Interviewer: The target is a bacterial DNA-deoxyinosine glycosylase, a DNA repair enzyme. Its sequence is: MPPISTPAAKVLILGSIPGQKSLEEQCYYAHPRNGFWPIMAQLLGGNPREYREMVTVMQTNRVGIWDVIKSCERSGSLDSAIDNNSIKVNNFDKFFRDHPFLKAVFFNGRKAEQEYFRFVEQTIFQKVEKLHYQRLPSTSPAMATMGLAEKVEHWRIILKFL

The starting design is a 67-residue minibinder: MKITVSARLTKPDERPRPVRVRTDDGEFEGYLRVFERDGELMAALYISSDSPPPVKFIVPASSLRVR

Modelled complex:
């Protein structure tokens, strides 16, 4: 999926790979129980049930959205069966050149963080020395051990970089 | 601050390695890449934490302790 961003973006939020619902609807975090849009609306304003409004809110507040993985192959349905040689990551070298005002990259969950440092940050790390990296608790409904209000408090850190 | 890593630091890496990191605040997961800059071995270290903000360092590799 193409990123949601403008050249003015100061913060980038990365997921691992788009969910099935997101691919079907061509909308980031489209699963109705995903906490992402409720969290962003609480931090930045807007109606979390109105996707186009929230995209405008993100862009106006200089927040970009993307994923680490562009495409991959896997045997069966298990994440542990993913062929690491089949993983194709998005072109972050080009993205960082096109977004010169970026100050921070936040990972939506542990998997996005691991994939970024495994497949993306081979040479970029030394070129973007001032870029802040931080993992945040996943907005996926599968992350049920933390309620929405507690997730908002962790996600509030993104405002320090805007 | 004294930082100890579970990795050998004697030659450059092509890509970041997962490592265990010990600081005064405890033990953490991290990602480490050793690289050469101006004839010196440097270490890029990212310490992953949910609670306090993670810390990213670029330091001489010799400044890290190894266990």
């Amino acid at each position: 999926m193409p990123p949601i961003s403008t050249p003015a973006a100061k913060v980038l939020i990365l997921g691992s790979i788009p969910g099935q619902k997101s691919l079907e609807e061509q909308c980031y975090y489209a699963h109705p129980r995903n906490g992402f849009w409720p969290i962003m609306a609480q931090l930045l304003g807007g109606n979390p049930r109105e996707y186009r409004e929230m995209v405008t809110v993100m862009q106006t507040n200089r927040v970009g959205i993307w994923d680490v993985i562009k495409s991959c192959e896997r045997s069966g349905s298990l994440d542990s069966a993913i062929d690491n040689n089949s993983i194709k990551v998005n072109n972050f070298d080009k993205f960082f050149r096109d977004h010169p005002f970026l100050k921070a990259v936040f990972f939506n969950g542990r998997k996005a963080e691991q994939e970024y440092f495994r497949f993306v940050e081979q040479t970029i790390f030394q070129k973007v020395e001032k870029l802040h990296y931080q993992r945040l608790p996943s907005t996926s409904p599968a992350m049920a051990t933390m309620g929405l209000a507690e997730k908002v408090e962790h996600w509030r850190i993104i405002l320090k970089f805007l | 601050m004294k930082i100890t890593v579970s990795a050998r630091l004697t030659k450059p890496d092509e890509r970041p390695r997962p490592v265990r990191v010990r600081t005064d605040d405890g033990e953490f997961e991290g990602y480490l890449r050793v690289f050469e800059r101006d004839g010196e071995l440097m270490a890029a270290l990212y310490i992953s934490s949910d609670s306090p903000p993670p810390v990213k360092f670029i330091v001489p590799a010799s400044s890290l302790r190894v266990r």

Which part of the target are we looking at?

Designer: A surface where a helical stretch, from R110 to K130, meets a strand running from H132 to L136, with H154 on another helix nearby. Every structure and every effect on binding here is computed, not measured. The starting design has no reliably predicted position on the target.

Interviewer: Does the first step, S49D/K56F in the binder, strengthen or weaken the complex?

Designer: It is predicted to weaken it. A loop serine becomes acidic, and a lysine on the fourth strand becomes aromatic. Neither design docks convincingly, so contacts can't explain the decline. The start remains the running best.

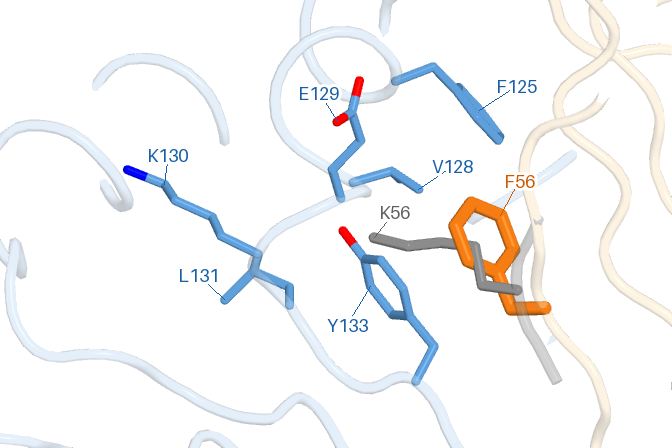
Binder swap K56F near target F125, E129 and Y133, with the old side chain gray, the new one orange and target residues blue. In every panel, a dashed line is a polar contact in that particular model; a bond that most other predictions lack is treated as absent in the text.

Interviewer: Is binding lost with E14L/Y31I?

Designer: Yes, predicted binding declines. The binder trades a loop glutamate and a second-strand tyrosine for aliphatic side chains, giving up a charge and an aromatic ring. There is still no dependable interface to interpret, and both swaps are dropped.

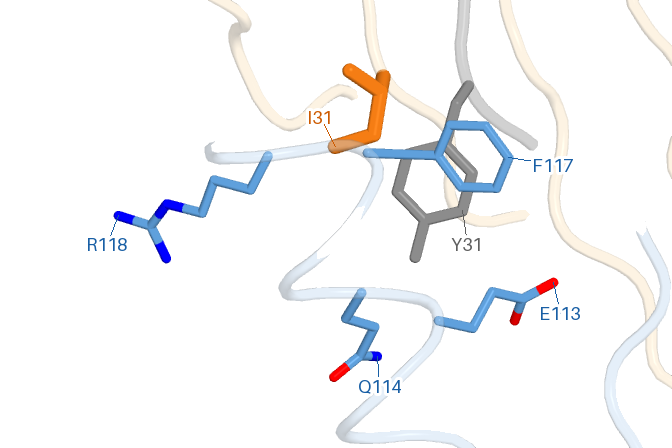
Binder swap Y31I with target E113, Q114, F117 and R118.

Interviewer: Should I expect P53R/K56N to boost binding?

Designer: No, expect about the same. The binder gains a positive charge in a loop and loses one on its fourth strand. Its placement stays uncertain, so I can't tell whether the swaps are harmless or cancel out. We keep the start.

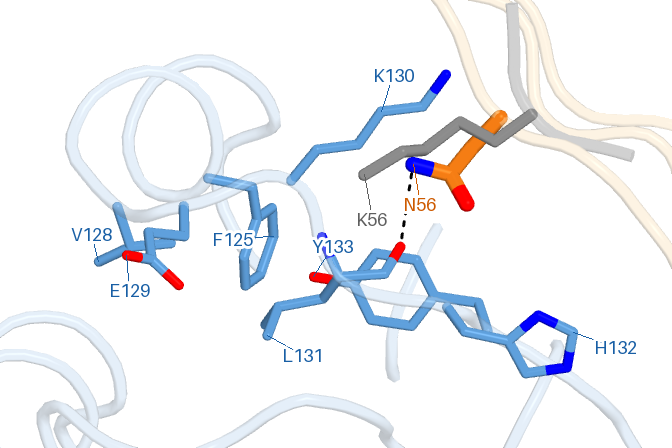
Binder swap K56N with target F125, E129, L131 and Y133.

Interviewer: Is Y46H/P54N likely to hurt the interaction?

Designer: Yes, the prediction is that it does. The binder's third strand gets a smaller, more polar ring, and a loop loses a rigid proline. Without a trustworthy complex the cause stays open, and neither swap is kept.

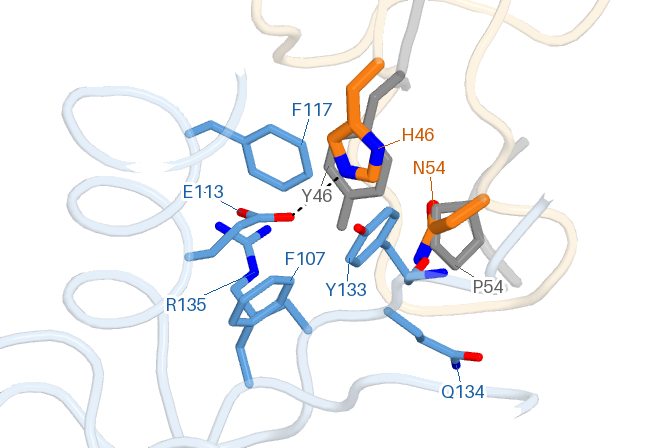
Binder swaps Y46H/P54N with target E113, F117, Y133 and Q134.

Interviewer: Would D50E/S51F be a step backward?

Designer: No, a predicted step forward, and the binder now takes a well-defined position. Its loop residue E50 lies against target H154 and hydrogen-bonds to it, perhaps because glutamate reaches one carbon farther than aspartate. Binder F51 finds no consistent partner, but the swaps come together, so neither gets sole credit. This becomes the running best.

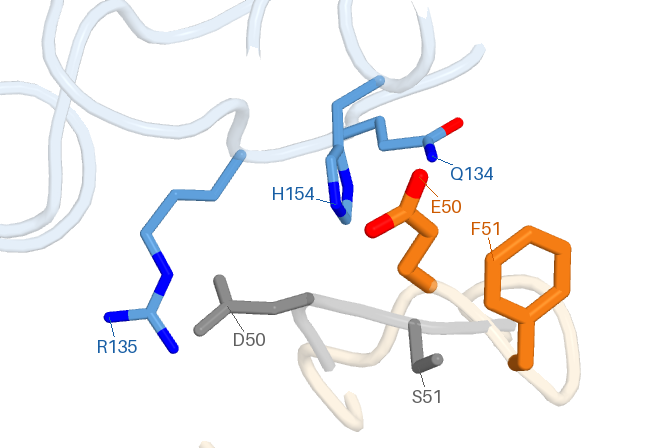
Binder swaps D50E/S51F with target Q134, R135 and H154.

Interviewer: Does E29Q/L45I strengthen or weaken that complex?

Designer: It weakens the modelled complex greatly. Binder E29, on the second strand, forms salt bridges with target R110 and R135, despite sitting near the target's acidic E113. Binder L45, on the third strand, only grazes target F125. After the swaps, the docking is uncertain. Losing the charge that pairs with those arginines is a plausible cause, though L45I may contribute. Both are discarded.

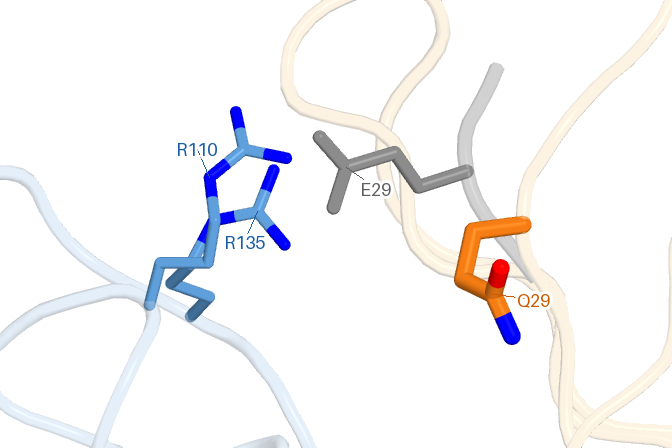
Binder swap E29Q with target R110 and R135.

Interviewer: Is binding lost with Y31L/A44H?

Designer: Yes, predicted binding falls sharply, and no clear placement survives. Binder Y31 hydrogen-bonds to target E113 and rests against E113, Q114 and F117. Leucine has neither its hydroxyl nor its flat ring. Binder A44, on the third strand, sits against target F125, where histidine may be too bulky. The running best stands.

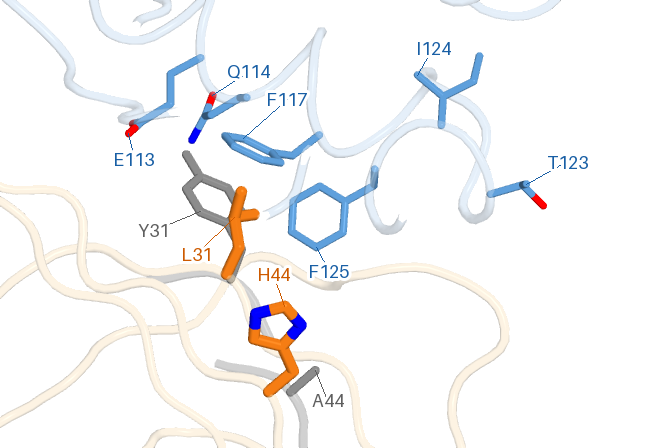
Binder swaps Y31L/A44H with target E113, Q114, F117 and F125.

Interviewer: Should I expect a boost from Y31F/K56E?

Designer: No, expect a steep decline. Phenylalanine keeps the ring but can't hydrogen-bond to target E113. Binder K56 lies along target F125 and Y133 and bonds to the backbone of E129, whereas glutamate is shorter and can't donate that bond. Either loss could explain why the binder no longer settles, so we keep neither swap.

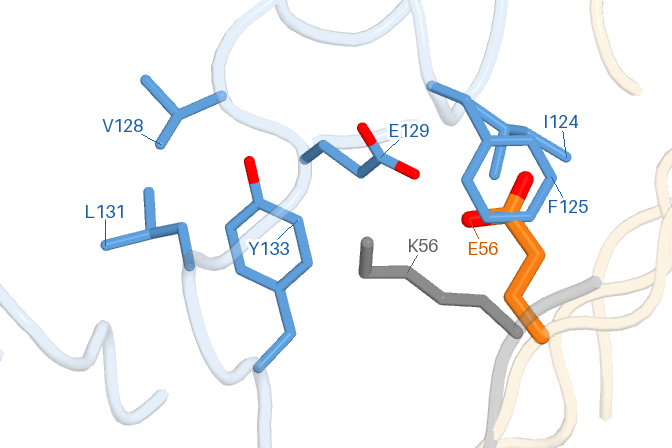
Binder swap K56E, overlaid on the earlier design's pose, with target F125, E129 and Y133.

Interviewer: Is R15E/R33V likely to hurt the interaction?

Designer: Yes, badly, according to the prediction, and the docking becomes unreliable. Binder R15, in a loop, only brushes target R118 and Q122, while binder R33, on the second strand, brushes Q122. Such light contacts don't explain so large a drop, though the shift toward negative charge might matter. Both arginines stay.

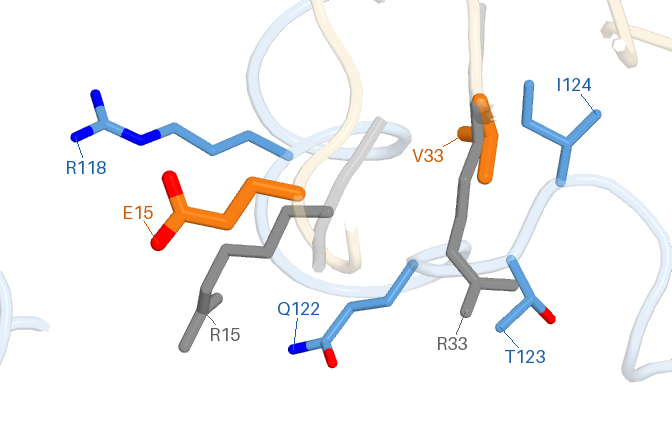
Binder swaps R15E/R33V, overlaid on the earlier design's pose, with target R118 and Q122.

Interviewer: Would Y31N/P54T be a step backward?

Designer: Yes, computed binding worsens greatly, leaving no definite arrangement. Asparagine is polar, but probably too short to reach target E113 while covering Q114 and F117 as tyrosine does. The binder also gives up P54, which leans on target H132 and Q134. I can't separate the effects, and the running best is unchanged.

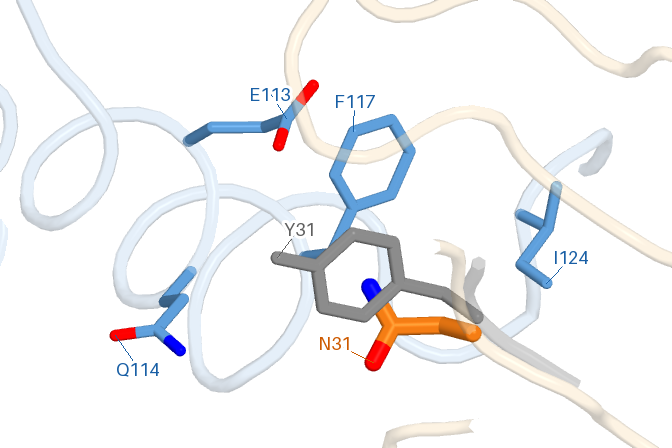
Binder swap Y31N, overlaid on the earlier design's pose, with target E113, Q114 and F117.

Interviewer: Does Y31E/K56R strengthen or weaken the complex?

Designer: It is predicted to weaken it severely. Glutamate replaces the ring with a negative charge that target E113 may repel. Arginine preserves the charge at binder position 56, but its broad tip may fit the target backbone at E129 less well than lysine's amine. The variant can't be placed reliably and is set aside.

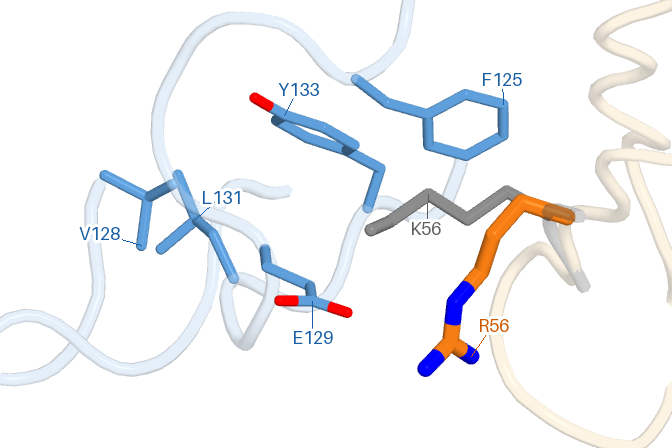
Binder swap K56R, overlaid on the earlier design's pose, with target F125, E129 and Y133.

Interviewer: Is binding lost with Y46R/K56L?

Designer: Yes, modelled binding declines, and the placement becomes doubtful. Binder Y46 nestles among target E113, F117 and Y133, hydrogen-bonding to E113 and the backbone of Y133. A flexible arginine may fill that aromatic niche poorly, and leucine can't replace the lysine's bond to the backbone of target E129. Neither is carried forward.

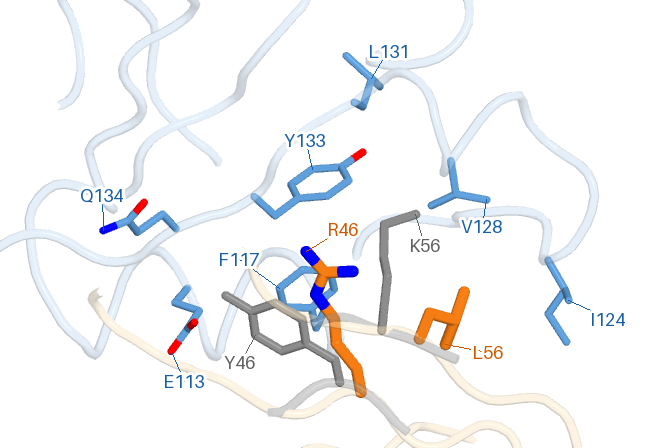
Binder swaps Y46R/K56L with target E113, F117, V128 and Y133.

Interviewer: Should I expect R15N/L45A to boost binding?

Designer: No, expect a large decline, with no settled docking. Binder R15 only skims target R118 and Q122, and binder L45 skims F125, so the contacts offer little explanation. Trimming the leucine might loosen the binder's own fold, but that is a guess. The running best holds.

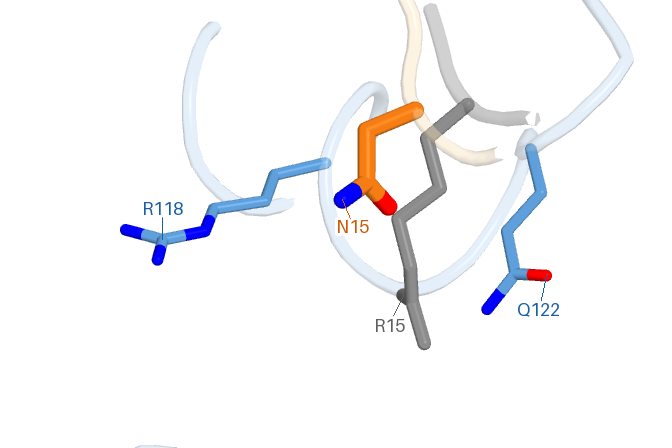
Binder swap R15N, overlaid on the earlier design's pose, with target R118 and Q122.

Interviewer: Is S48A/K56P likely to hurt the interaction?

Designer: Yes, the predicted damage is large. Binder S48, on the third strand, hydrogen-bonds to target E113, and alanine lacks the hydroxyl for that. Proline removes the lysine's reach toward target F125, E129 and Y133, and may distort the binder's fourth strand. The complex becomes ill-defined, and the pair is dropped.

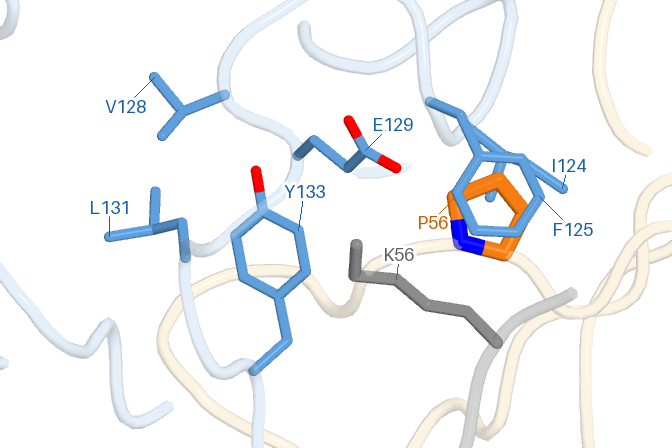
Binder swap K56P, overlaid on the earlier design's pose, with target F125, E129 and Y133.

Interviewer: Would P16A/P18I be a step backward?

Designer: No, the prediction has it moving forward. Binder P18, on the first strand, has no consistent target contact, whereas I18 lies against target Q114 and R118. In the adjoining loop, binder P16 rests on target Q122, while A16 only lightly meets F117, R118 and Q122. Isoleucine may help by covering the carbon stretches of long polar side chains, though its effect isn't isolated. Both swaps join the running best.

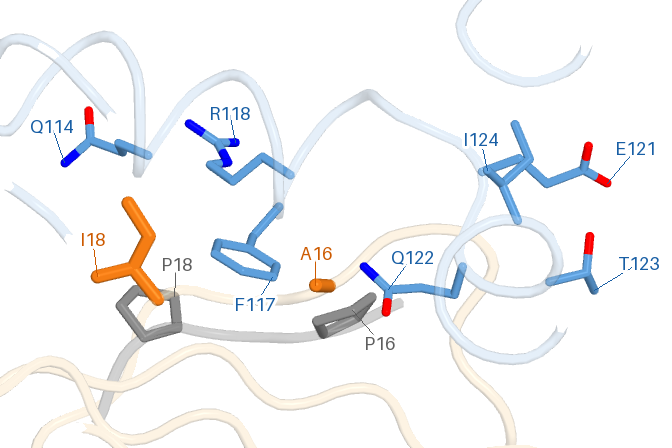
Binder swaps P16A/P18I with target Q114, F117, R118 and Q122.

Interviewer: Does Y31D/P54H strengthen or weaken the complex?

Designer: It weakens the computed complex greatly, and the binder's position becomes unclear. Aspartate strips away the ring lying against target Q114 and F117 and would put an acid near E113, probably a poor match. Histidine replaces the proline that meets target Q134, and may share the blame. Neither is kept.

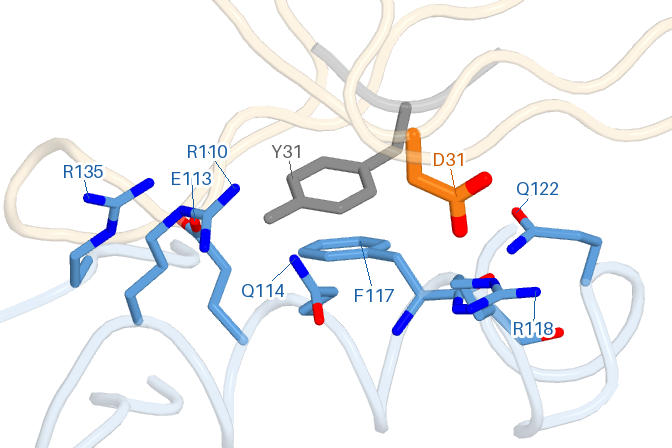
Binder swap Y31D, overlaid on the earlier design's pose, with target E113, Q114 and F117.

Interviewer: Is binding lost with Y46F/S48G?

Designer: Yes, predicted binding declines, although the binder stays docked. Its F46 still meets target F117 and Y133 but loses the hydrogen bonds to E113 and the Y133 backbone. Binder S48 bonds to target E113 and R135 in the running best, while G48 hardly reaches them. Elsewhere, binder E50 loses its bond to target H154 and leans on R135, binder F51 meets H154, and binder K56 leaves target Y133. The missing hydroxyls seem the likeliest cause, and the running best retains both.

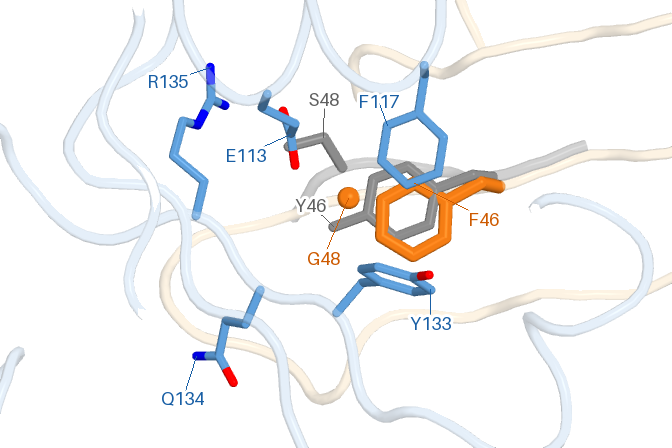
Binder swaps Y46F/S48G with target E113, F117, Y133 and R135.

Interviewer: Should I expect P52E/P54I to boost binding?

Designer: Yes, a large boost is predicted. Where binder P54 rests on target Q134, I54 fits against E113, F117 and Y133 and makes a backbone-to-backbone hydrogen bond with Y133. Isoleucine offers a branched hydrophobic side chain and the backbone NH that proline lacks. Asparagine, threonine and histidine have that NH too, yet appear in losing pairs, so the side chain may matter as well.

In the same binder loop, P52 has no regular partner and E52 just grazes target Q134, though removing that proline could help reshape the loop. The whole binder shifts. Its Y46 leaves target E113 and Y133 to hydrogen-bond with E121, its R33 gains a salt bridge to E121, and its E29 bonds to target Q114. The gain belongs to the pair, and both are kept.

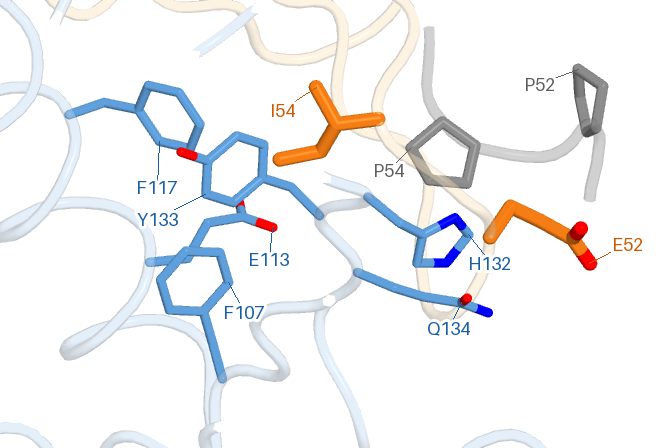
Binder swaps P52E/P54I with target E113, F117, Y133 and Q134.

Interviewer: Which design comes out best overall?

Designer: The one carrying P16A/P18I/D50E/S51F/P52E/P54I. It is predicted to bind far better than the start, with a well-defined interface. Its sequence is: MKITVSARLTKPDERARIVRVRTDDGEFEGYLRVFERDGELMAALYISSEFEPIVKFIVPASSLRVR

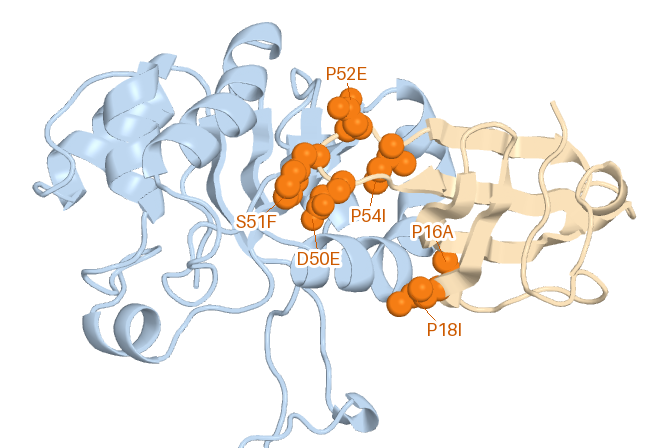
The whole final complex, with the target pale blue, the binder pale orange and side chains that differ from the start as orange spheres.

Interviewer: So what does this target want from a binder?

Designer: The predictions favor aromatic and hydrophobic side chains around target F117, supplied by binder Y31, Y46 and I54, with the I54 backbone bonding to target Y133. They also favor hydroxyls facing the target's acids: binder Y31 and S48 toward E113, and binder Y46 toward E121.

Around that center, the modelled complex matches charges, pairing binder E29 with target R110 and binder R33 with target E121. Binder K56 bonds to the target backbone at V128, E129 and L131. Nonpolar side chains extend the interface: binder I18 meets target Q114 and R118, binder F35, A44 and I58 gather at target F125, and binder F51 ends up against target L136, P137, M146 and H154.

The predictions argue against replacing binder Y31 or K56, stripping the hydroxyls from Y46 and S48, neutralizing E29 or enlarging A44. Even light contacts, such as those of binder R15 and L45 in the earlier designs, don't mark a position as safe to change. Because every swap comes in a pair, these single-position preferences remain inferences.